The surface this nanobody covers on the archaeal large ribosomal subunit protein uL29 is mostly one side of a helix, where glutamates are interspersed with small and medium-sized hydrophobic residues. Every structure and every change in binding described here is computed from a model of the interface, and none is measured.

Target sequence: MAILHVDEIRDMTAAEREVELEQLETELLNEKAVLAAGGAPENPGRIGELKRTIARVKTIQREEGDFDE

Starting nanobody: QVQLVESGGGLVQAGGSLRLSCAASGSTLSDYTTGWYRQAPGKERELVAAIIAQSGKPYYADSVKGRFTISRDNAKNTVYLQMNSLKPEDTAVYYCAAREGVFSPTYWGQGTQVTVSS

Residues are numbered sequentially along each chain, without an antibody numbering scheme. Each candidate edits the binder and is compared with the current lead, initially the starting nanobody.

## Candidate 1: p.Arg99Leu

In the binder's CDR3, Arg99 forms a salt bridge with the target's Glu20 and a hydrogen bond to its Gln23. In summary, p.Arg99Leu is a predicted setback. The variant cannot be placed reliably on the target, plausibly because leucine can make neither polar interaction. Arginine stays.

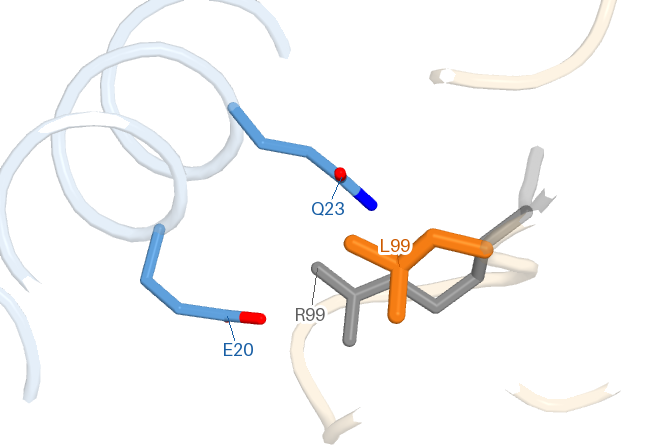
The p.Arg99Leu edit with target Glu20 and Gln23; in all close-ups, the old side chain is gray, the new one orange and the target's residues blue. In every panel, a dashed line is a polar contact in that particular model; some don't hold up in repeat predictions, and the text doesn't count them.

## Candidate 2: p.Ile52Met

Ile52, in CDR2, rests against the target's Glu22. With p.Ile52Met, predicted binding goes up sharply. Methionine keeps that contact and reaches the target's Val19, probably because its longer, flexible chain follows the helix surface more closely. In CDR3, Val102 gains packing with target Glu27, and Phe103 exchanges target Ala2 for Arg46. This candidate becomes the current lead.

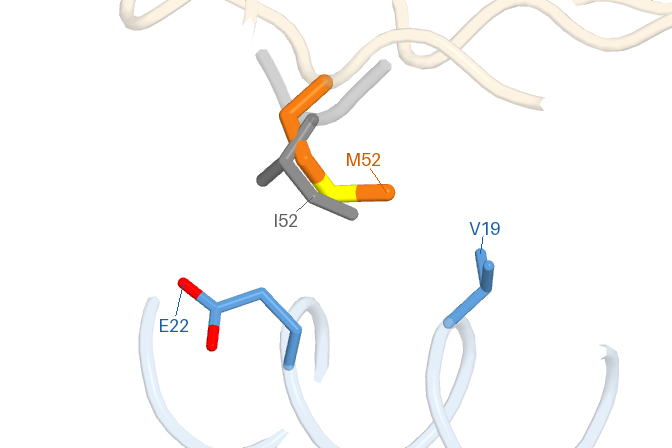
The p.Ile52Met edit with target Val19 and Glu22.

## Candidate 3: p.Tyr59Trp

Tyr59, also in CDR2, lies across the target's Glu18, Val19 and Glu22. Once p.Tyr59Trp is introduced, the modelled interaction weakens greatly. Tryptophan touches Ala15, Glu18 and Val19 and hydrogen-bonds to Glu18, but the pose shifts. The binder's Tyr37 and Lys57 find new contacts, while hydrogen bonds from Leu47 to target Glu16 and from Arg99 to target Gln23 disappear. The larger ring seems to fit only at the expense of the surrounding interface, and is not retained.

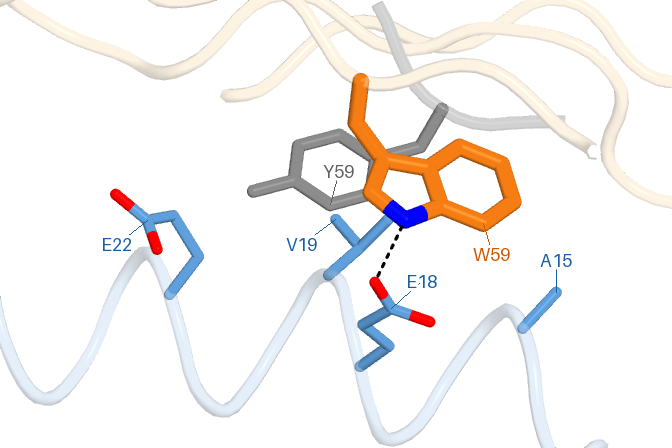
The p.Tyr59Trp edit with target Ala15, Glu18, Val19 and Glu22.

## Candidate 4: p.Val102Phe

Val102 of CDR3 sits against the target's Ile3, Gln23, Leu24 and Glu27, and its backbone hydrogen-bonds to Glu27. Were the binder to take on p.Val102Phe, the expected result would be a loss of binding. Phenylalanine preserves the backbone bond and the Leu24 contact, but otherwise packs with target Leu4, Glu20 and Thr53. The ring may be too large for the space valine occupies. The current lead stands.

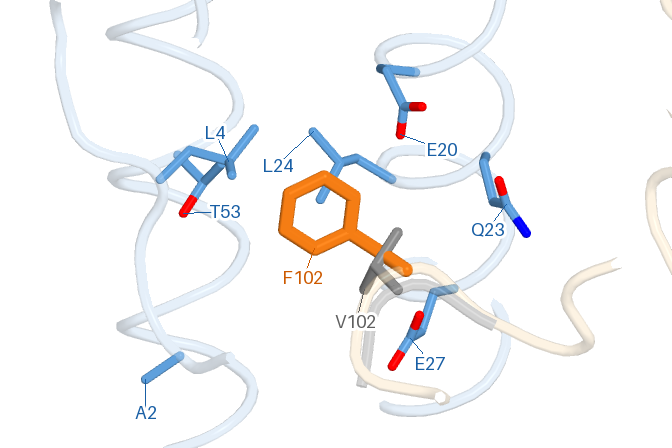
The p.Val102Phe edit with target Ala2, Leu4, Glu20, Gln23, Leu24, Glu27 and Thr53.

## Candidate 5: p.Val102His

The same valine, nestled among target Ile3, Gln23, Leu24 and Glu27, now becomes histidine. In summary, p.Val102His is a major predicted setback. Histidine keeps those neighbours, adds Leu4 and Glu20, and hydrogen-bonds to both glutamates, so the contacts alone do not explain the result. Burying a polar ring here may cost more than its bonds repay. Valine is kept.

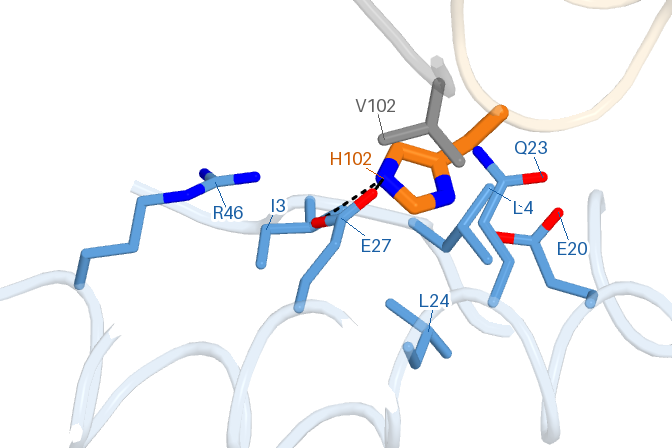
The p.Val102His edit, with the old binder laid onto the new pose, beside target Ile3, Leu4, Glu20, Gln23, Leu24, Glu27 and Arg46.

## Candidate 6: p.Arg99Asp

This edit reverses the charge of the CDR3 residue that pairs with target Glu20 and bonds to Gln23. With p.Arg99Asp, predicted binding goes down steeply. No dependable pose emerges. Aspartate presumably both forfeits the salt bridge and faces repulsion from the acidic helix, and it is discarded.

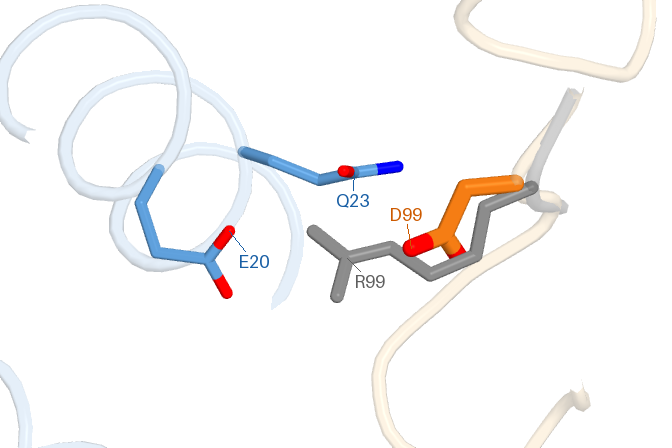
The p.Arg99Asp variant laid onto the earlier design's pose, with target Glu20 and Gln23.

## Candidate 7: p.Tyr59Arg

Arginine replaces the CDR2 tyrosine that covers target Glu18, Val19 and Glu22. Once p.Tyr59Arg is introduced, the computed interaction weakens. Arginine forms salt bridges with both glutamates and still touches Val19. However, the binder's Leu47 and Ala50 leave Val19, and Val102 loses its backbone bond to target Glu27. Complementary charge seems a poor substitute for a hydrophobic side chain at this position, and the current lead is unchanged.

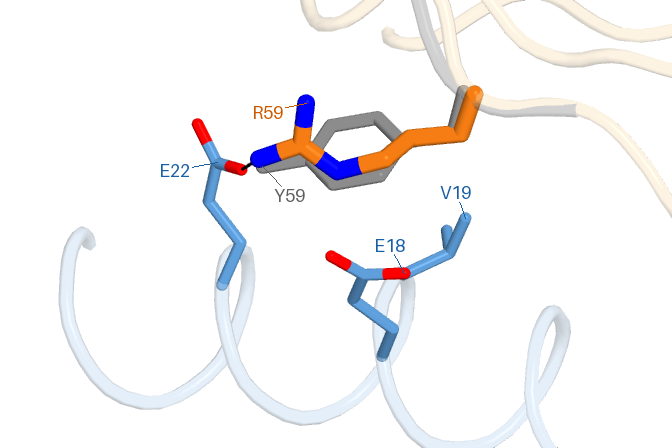
The p.Tyr59Arg edit with target Glu18, Val19 and Glu22.

## Candidate 8: p.Arg99Tyr

Here an aromatic residue replaces Arg99, the partner of target Glu20 and Gln23. Were the binder to take on p.Arg99Tyr, a loss of binding would be predicted. Tyrosine leans against Gln23 but reproduces neither polar interaction, which is the likely cost. The binder's Phe103 also trades target Arg46 for Leu4, and Val102 loses its backbone bond. Arginine is retained.

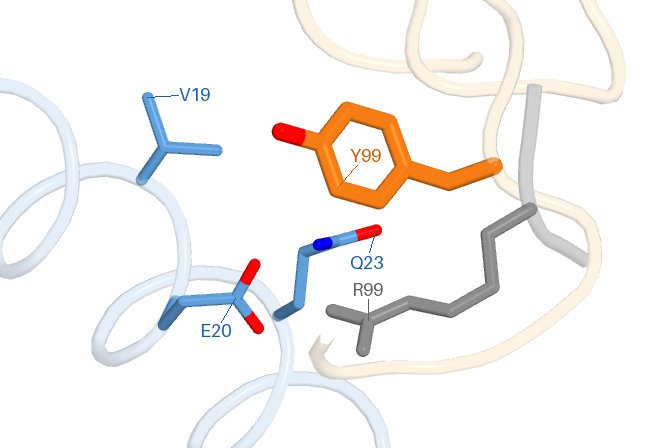
The p.Arg99Tyr edit with target Val19, Glu20 and Gln23.

## Candidate 9: p.Arg99Ile

A branched hydrophobic residue now takes the place of the arginine bonded to target Glu20 and Gln23. In summary, p.Arg99Ile is a large predicted setback, and it is not carried forward. The binder's placement becomes uncertain. Aliphatic, aromatic and acidic replacements have all fared worse, suggesting that this site needs arginine's long reach and positive, hydrogen-bonding tip.

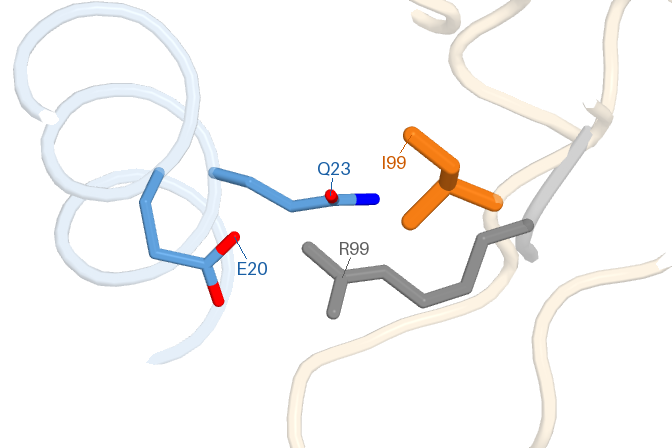
The p.Arg99Ile variant laid onto the earlier design's pose, with target Glu20 and Gln23.

## Candidate 10: p.Tyr59Ile

The tyrosine spanning target Glu18, Val19 and Glu22 is exchanged for isoleucine. With p.Tyr59Ile, predicted binding goes up. Isoleucine touches the same residues, and the binder's Lys57 now meets Glu22 and forms a salt bridge with it. A compact hydrophobic side chain may cover the helix while leaving its neighbour room to approach. Although Leu47 and Ala50 lose target Val19, and Val102 its packing with Glu27, this candidate becomes the current lead.

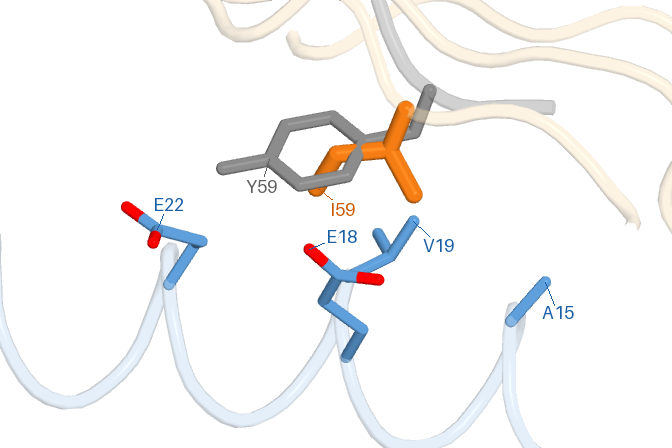
The p.Tyr59Ile edit with target Ala15, Glu18, Val19 and Glu22.

## Candidate 11: p.Ser30Ile, p.Ser55Arg and p.Lys57Arg

Ser30 in CDR1 and Ser55 in CDR2 have no stable contact with the target, whereas Lys57 in CDR2 pairs with its Glu22. Once p.Ser30Ile, p.Ser55Arg and p.Lys57Arg are introduced together, the modelled interaction strengthens. Ile30 and Arg55 likewise make no lasting contact, but Arg57 bridges both Glu18 and Glu22. Ile59 moves from target Glu22 to Ala15, and Val102 regains Glu27. Arginine's broad charged group suits neighbouring carboxylates, though no single edit can be credited. All three enter the current lead.

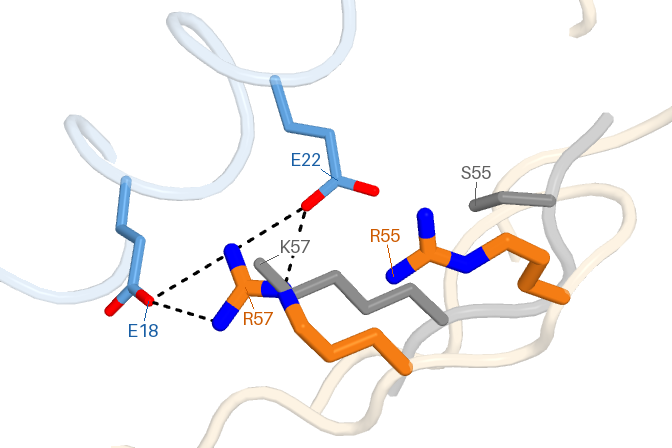
The p.Lys57Arg and p.Ser55Arg edits with target Glu18 and Glu22.

## Candidate 12: p.Met52Arg, p.Arg99Ile and p.Gly101Asn

The binder's Met52 covers target Val19 and Glu22, Arg99 binds Glu20 and Gln23, and Gly101 in CDR3 only grazes Gln23. Were the binder to take on p.Met52Arg, p.Arg99Ile and p.Gly101Asn, a severe loss of binding would be expected. The complex has no reliable arrangement. Since p.Arg99Ile alone had a similar effect in an earlier lead, it could account for this, leaving the other edits unjudged. None is kept.

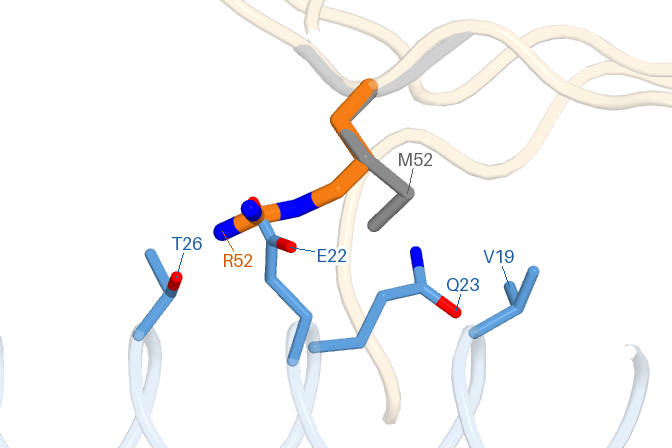
The p.Met52Arg edit, with the variant laid onto the earlier design's pose, beside target Val19, Glu22, Gln23 and Thr26.

## Candidate 13: p.Gly101Leu

Gly101, which just brushes the target's Gln23, acquires a side chain. In summary, p.Gly101Leu is a predicted setback. Leucine reaches target Glu27, but the binder's Phe103 loses its contacts with Arg46 and Leu50. Glycine's small size or backbone freedom may let the loop position that phenylalanine, and glycine stays.

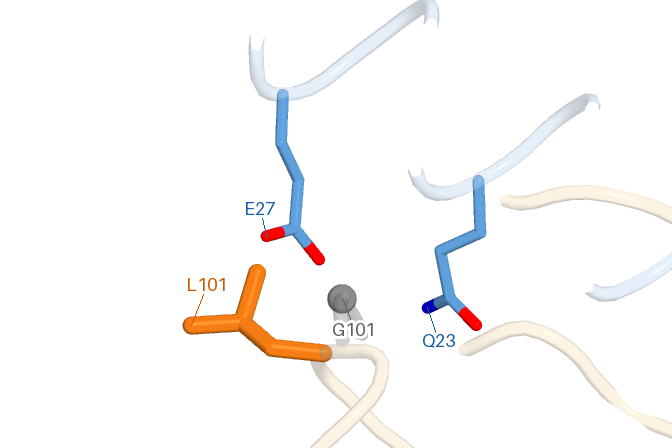
The p.Gly101Leu edit with target Gln23 and Glu27.

## Candidate 14: p.Ile59Gly

In the current lead, Ile59 covers the target's Ala15, Glu18 and Val19. With p.Ile59Gly, predicted binding goes down markedly. Glycine makes no sustained contact. The binder's Leu47 and Ala50 return to Val19, but Arg57 loses its bridge to Glu18, and Thr33 and Val102 lose packing with target Gln23 and Glu27, respectively. Isoleucine's earlier advantage therefore seems to involve its own packing as well as the room it frees. It is retained.

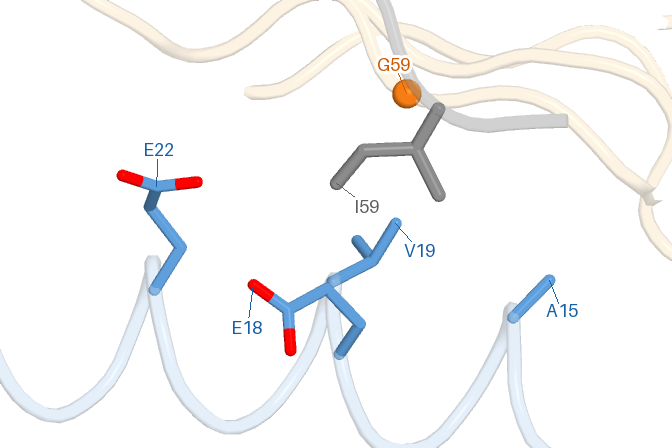
The p.Ile59Gly edit with target Ala15, Glu18, Val19 and Glu22.

## Candidate 15: p.Val102Pro

Val102 now contacts the target's Gln23, Leu24 and Glu27. Once p.Val102Pro is introduced, the computed interaction weakens. Proline touches the same residues, and the binder's Arg55 gains a salt bridge with target Glu22, but Gln23 loses both its packing with Thr33 and its hydrogen bond from Arg99. Proline's rigid backbone may disturb the loop around that glutamine. The current lead stands.

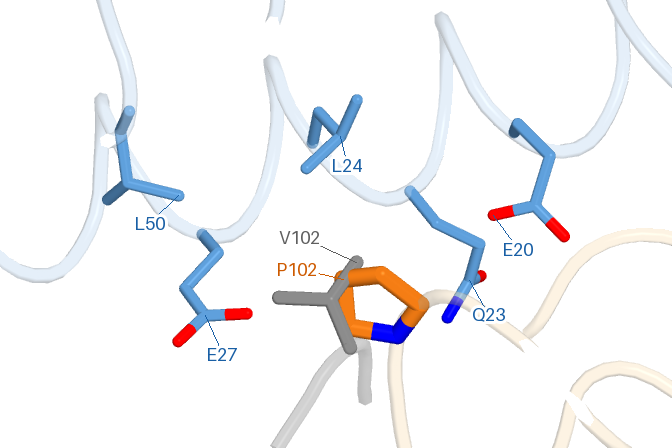
The p.Val102Pro edit with target Glu20, Gln23, Leu24, Glu27 and Leu50.

## Candidate 16: p.Ile59Asn, p.Arg99Phe and p.Phe103Asp

The binder's Ile59 lies on target Ala15, Glu18 and Val19, Arg99 engages Glu20 and Gln23, and Phe103 meets Ile3, Glu27, Arg46 and Leu50. Were the binder to take on p.Ile59Asn, p.Arg99Phe and p.Phe103Asp, the predicted loss of binding would be large. No trustworthy pose is found. The edits remove hydrophobic side chains and a salt-bridge partner at once, so their shares cannot be separated, and all are dropped.

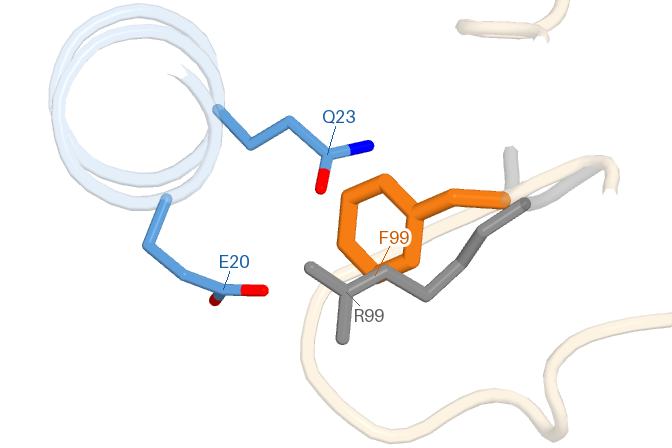
The p.Arg99Phe edit, with the variant laid onto the earlier design's pose, beside target Glu20 and Gln23.

## Candidate 17: p.Ile59Asn

This time only Ile59 changes, at its site over target Ala15, Glu18 and Val19. In summary, p.Ile59Asn is a predicted setback, though smaller than that of the preceding combination. Asparagine retains only the Val19 contact. It resembles isoleucine in size, so its polarity and shape probably suit this patch less well. Isoleucine stays.

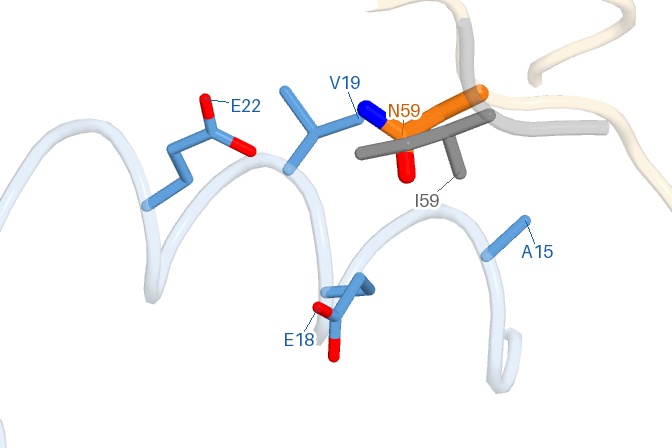
The p.Ile59Asn edit with target Ala15, Glu18, Val19 and Glu22.

## The resulting design and the target's preferences

The best design overall is candidate 11, which carries p.Ser30Ile, p.Ile52Met, p.Ser55Arg, p.Lys57Arg and p.Tyr59Ile. Its interface is modelled with confidence, and its predicted binding is far better than that of the starting nanobody.

Final nanobody: QVQLVESGGGLVQAGGSLRLSCAASGSTLIDYTTGWYRQAPGKERELVAAIMAQRGRPIYADSVKGRFTISRDNAKNTVYLQMNSLKPEDTAVYYCAAREGVFSPTYWGQGTQVTVSS

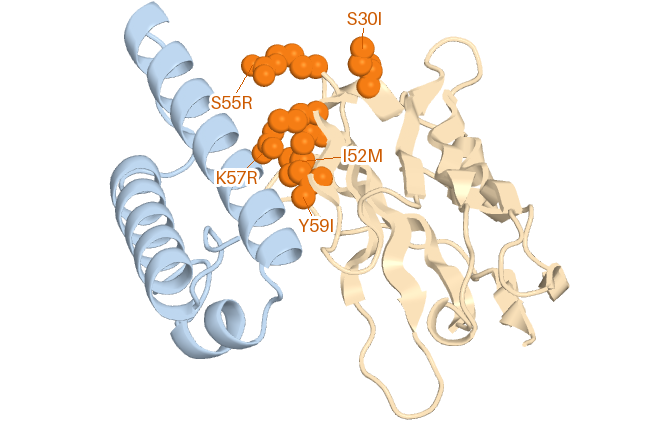
The whole final complex, with the target in pale blue, the binder in pale orange and side chains that differ from the start as orange spheres.

The predictions favor a binder that covers the helix's hydrophobic residues with moderately sized nonpolar side chains and meets the flanking glutamates with arginine. In CDR2, that means flexible Met52 over target Val19 and Glu22, and compact Ile59 over Ala15, Glu18 and Val19. Arg57 pairs with target Glu18 and Glu22, although its benefit is seen only alongside other edits. In CDR3, the favored arrangement has Arg99 bonded to target Glu20 and Gln23, glycine at 101, and small, hydrophobic Val102 against Gln23, Leu24 and Glu27. The binder's Thr33, Leu47 and Phe103 complete the interface, at target Gln23, Ala15 and Glu16, and the patch around Leu50, respectively, but none is tested alone.

The predictions disfavor removing the positive charge at binder position 99, placing leucine at 101, or putting an aromatic ring or proline at 102. At 59, they disfavor a bulky, charged or polar side chain, or none at all. On this target, a new hydrogen bond or salt bridge does not by itself improve predicted binding, particularly when it displaces well-fitted hydrophobic packing.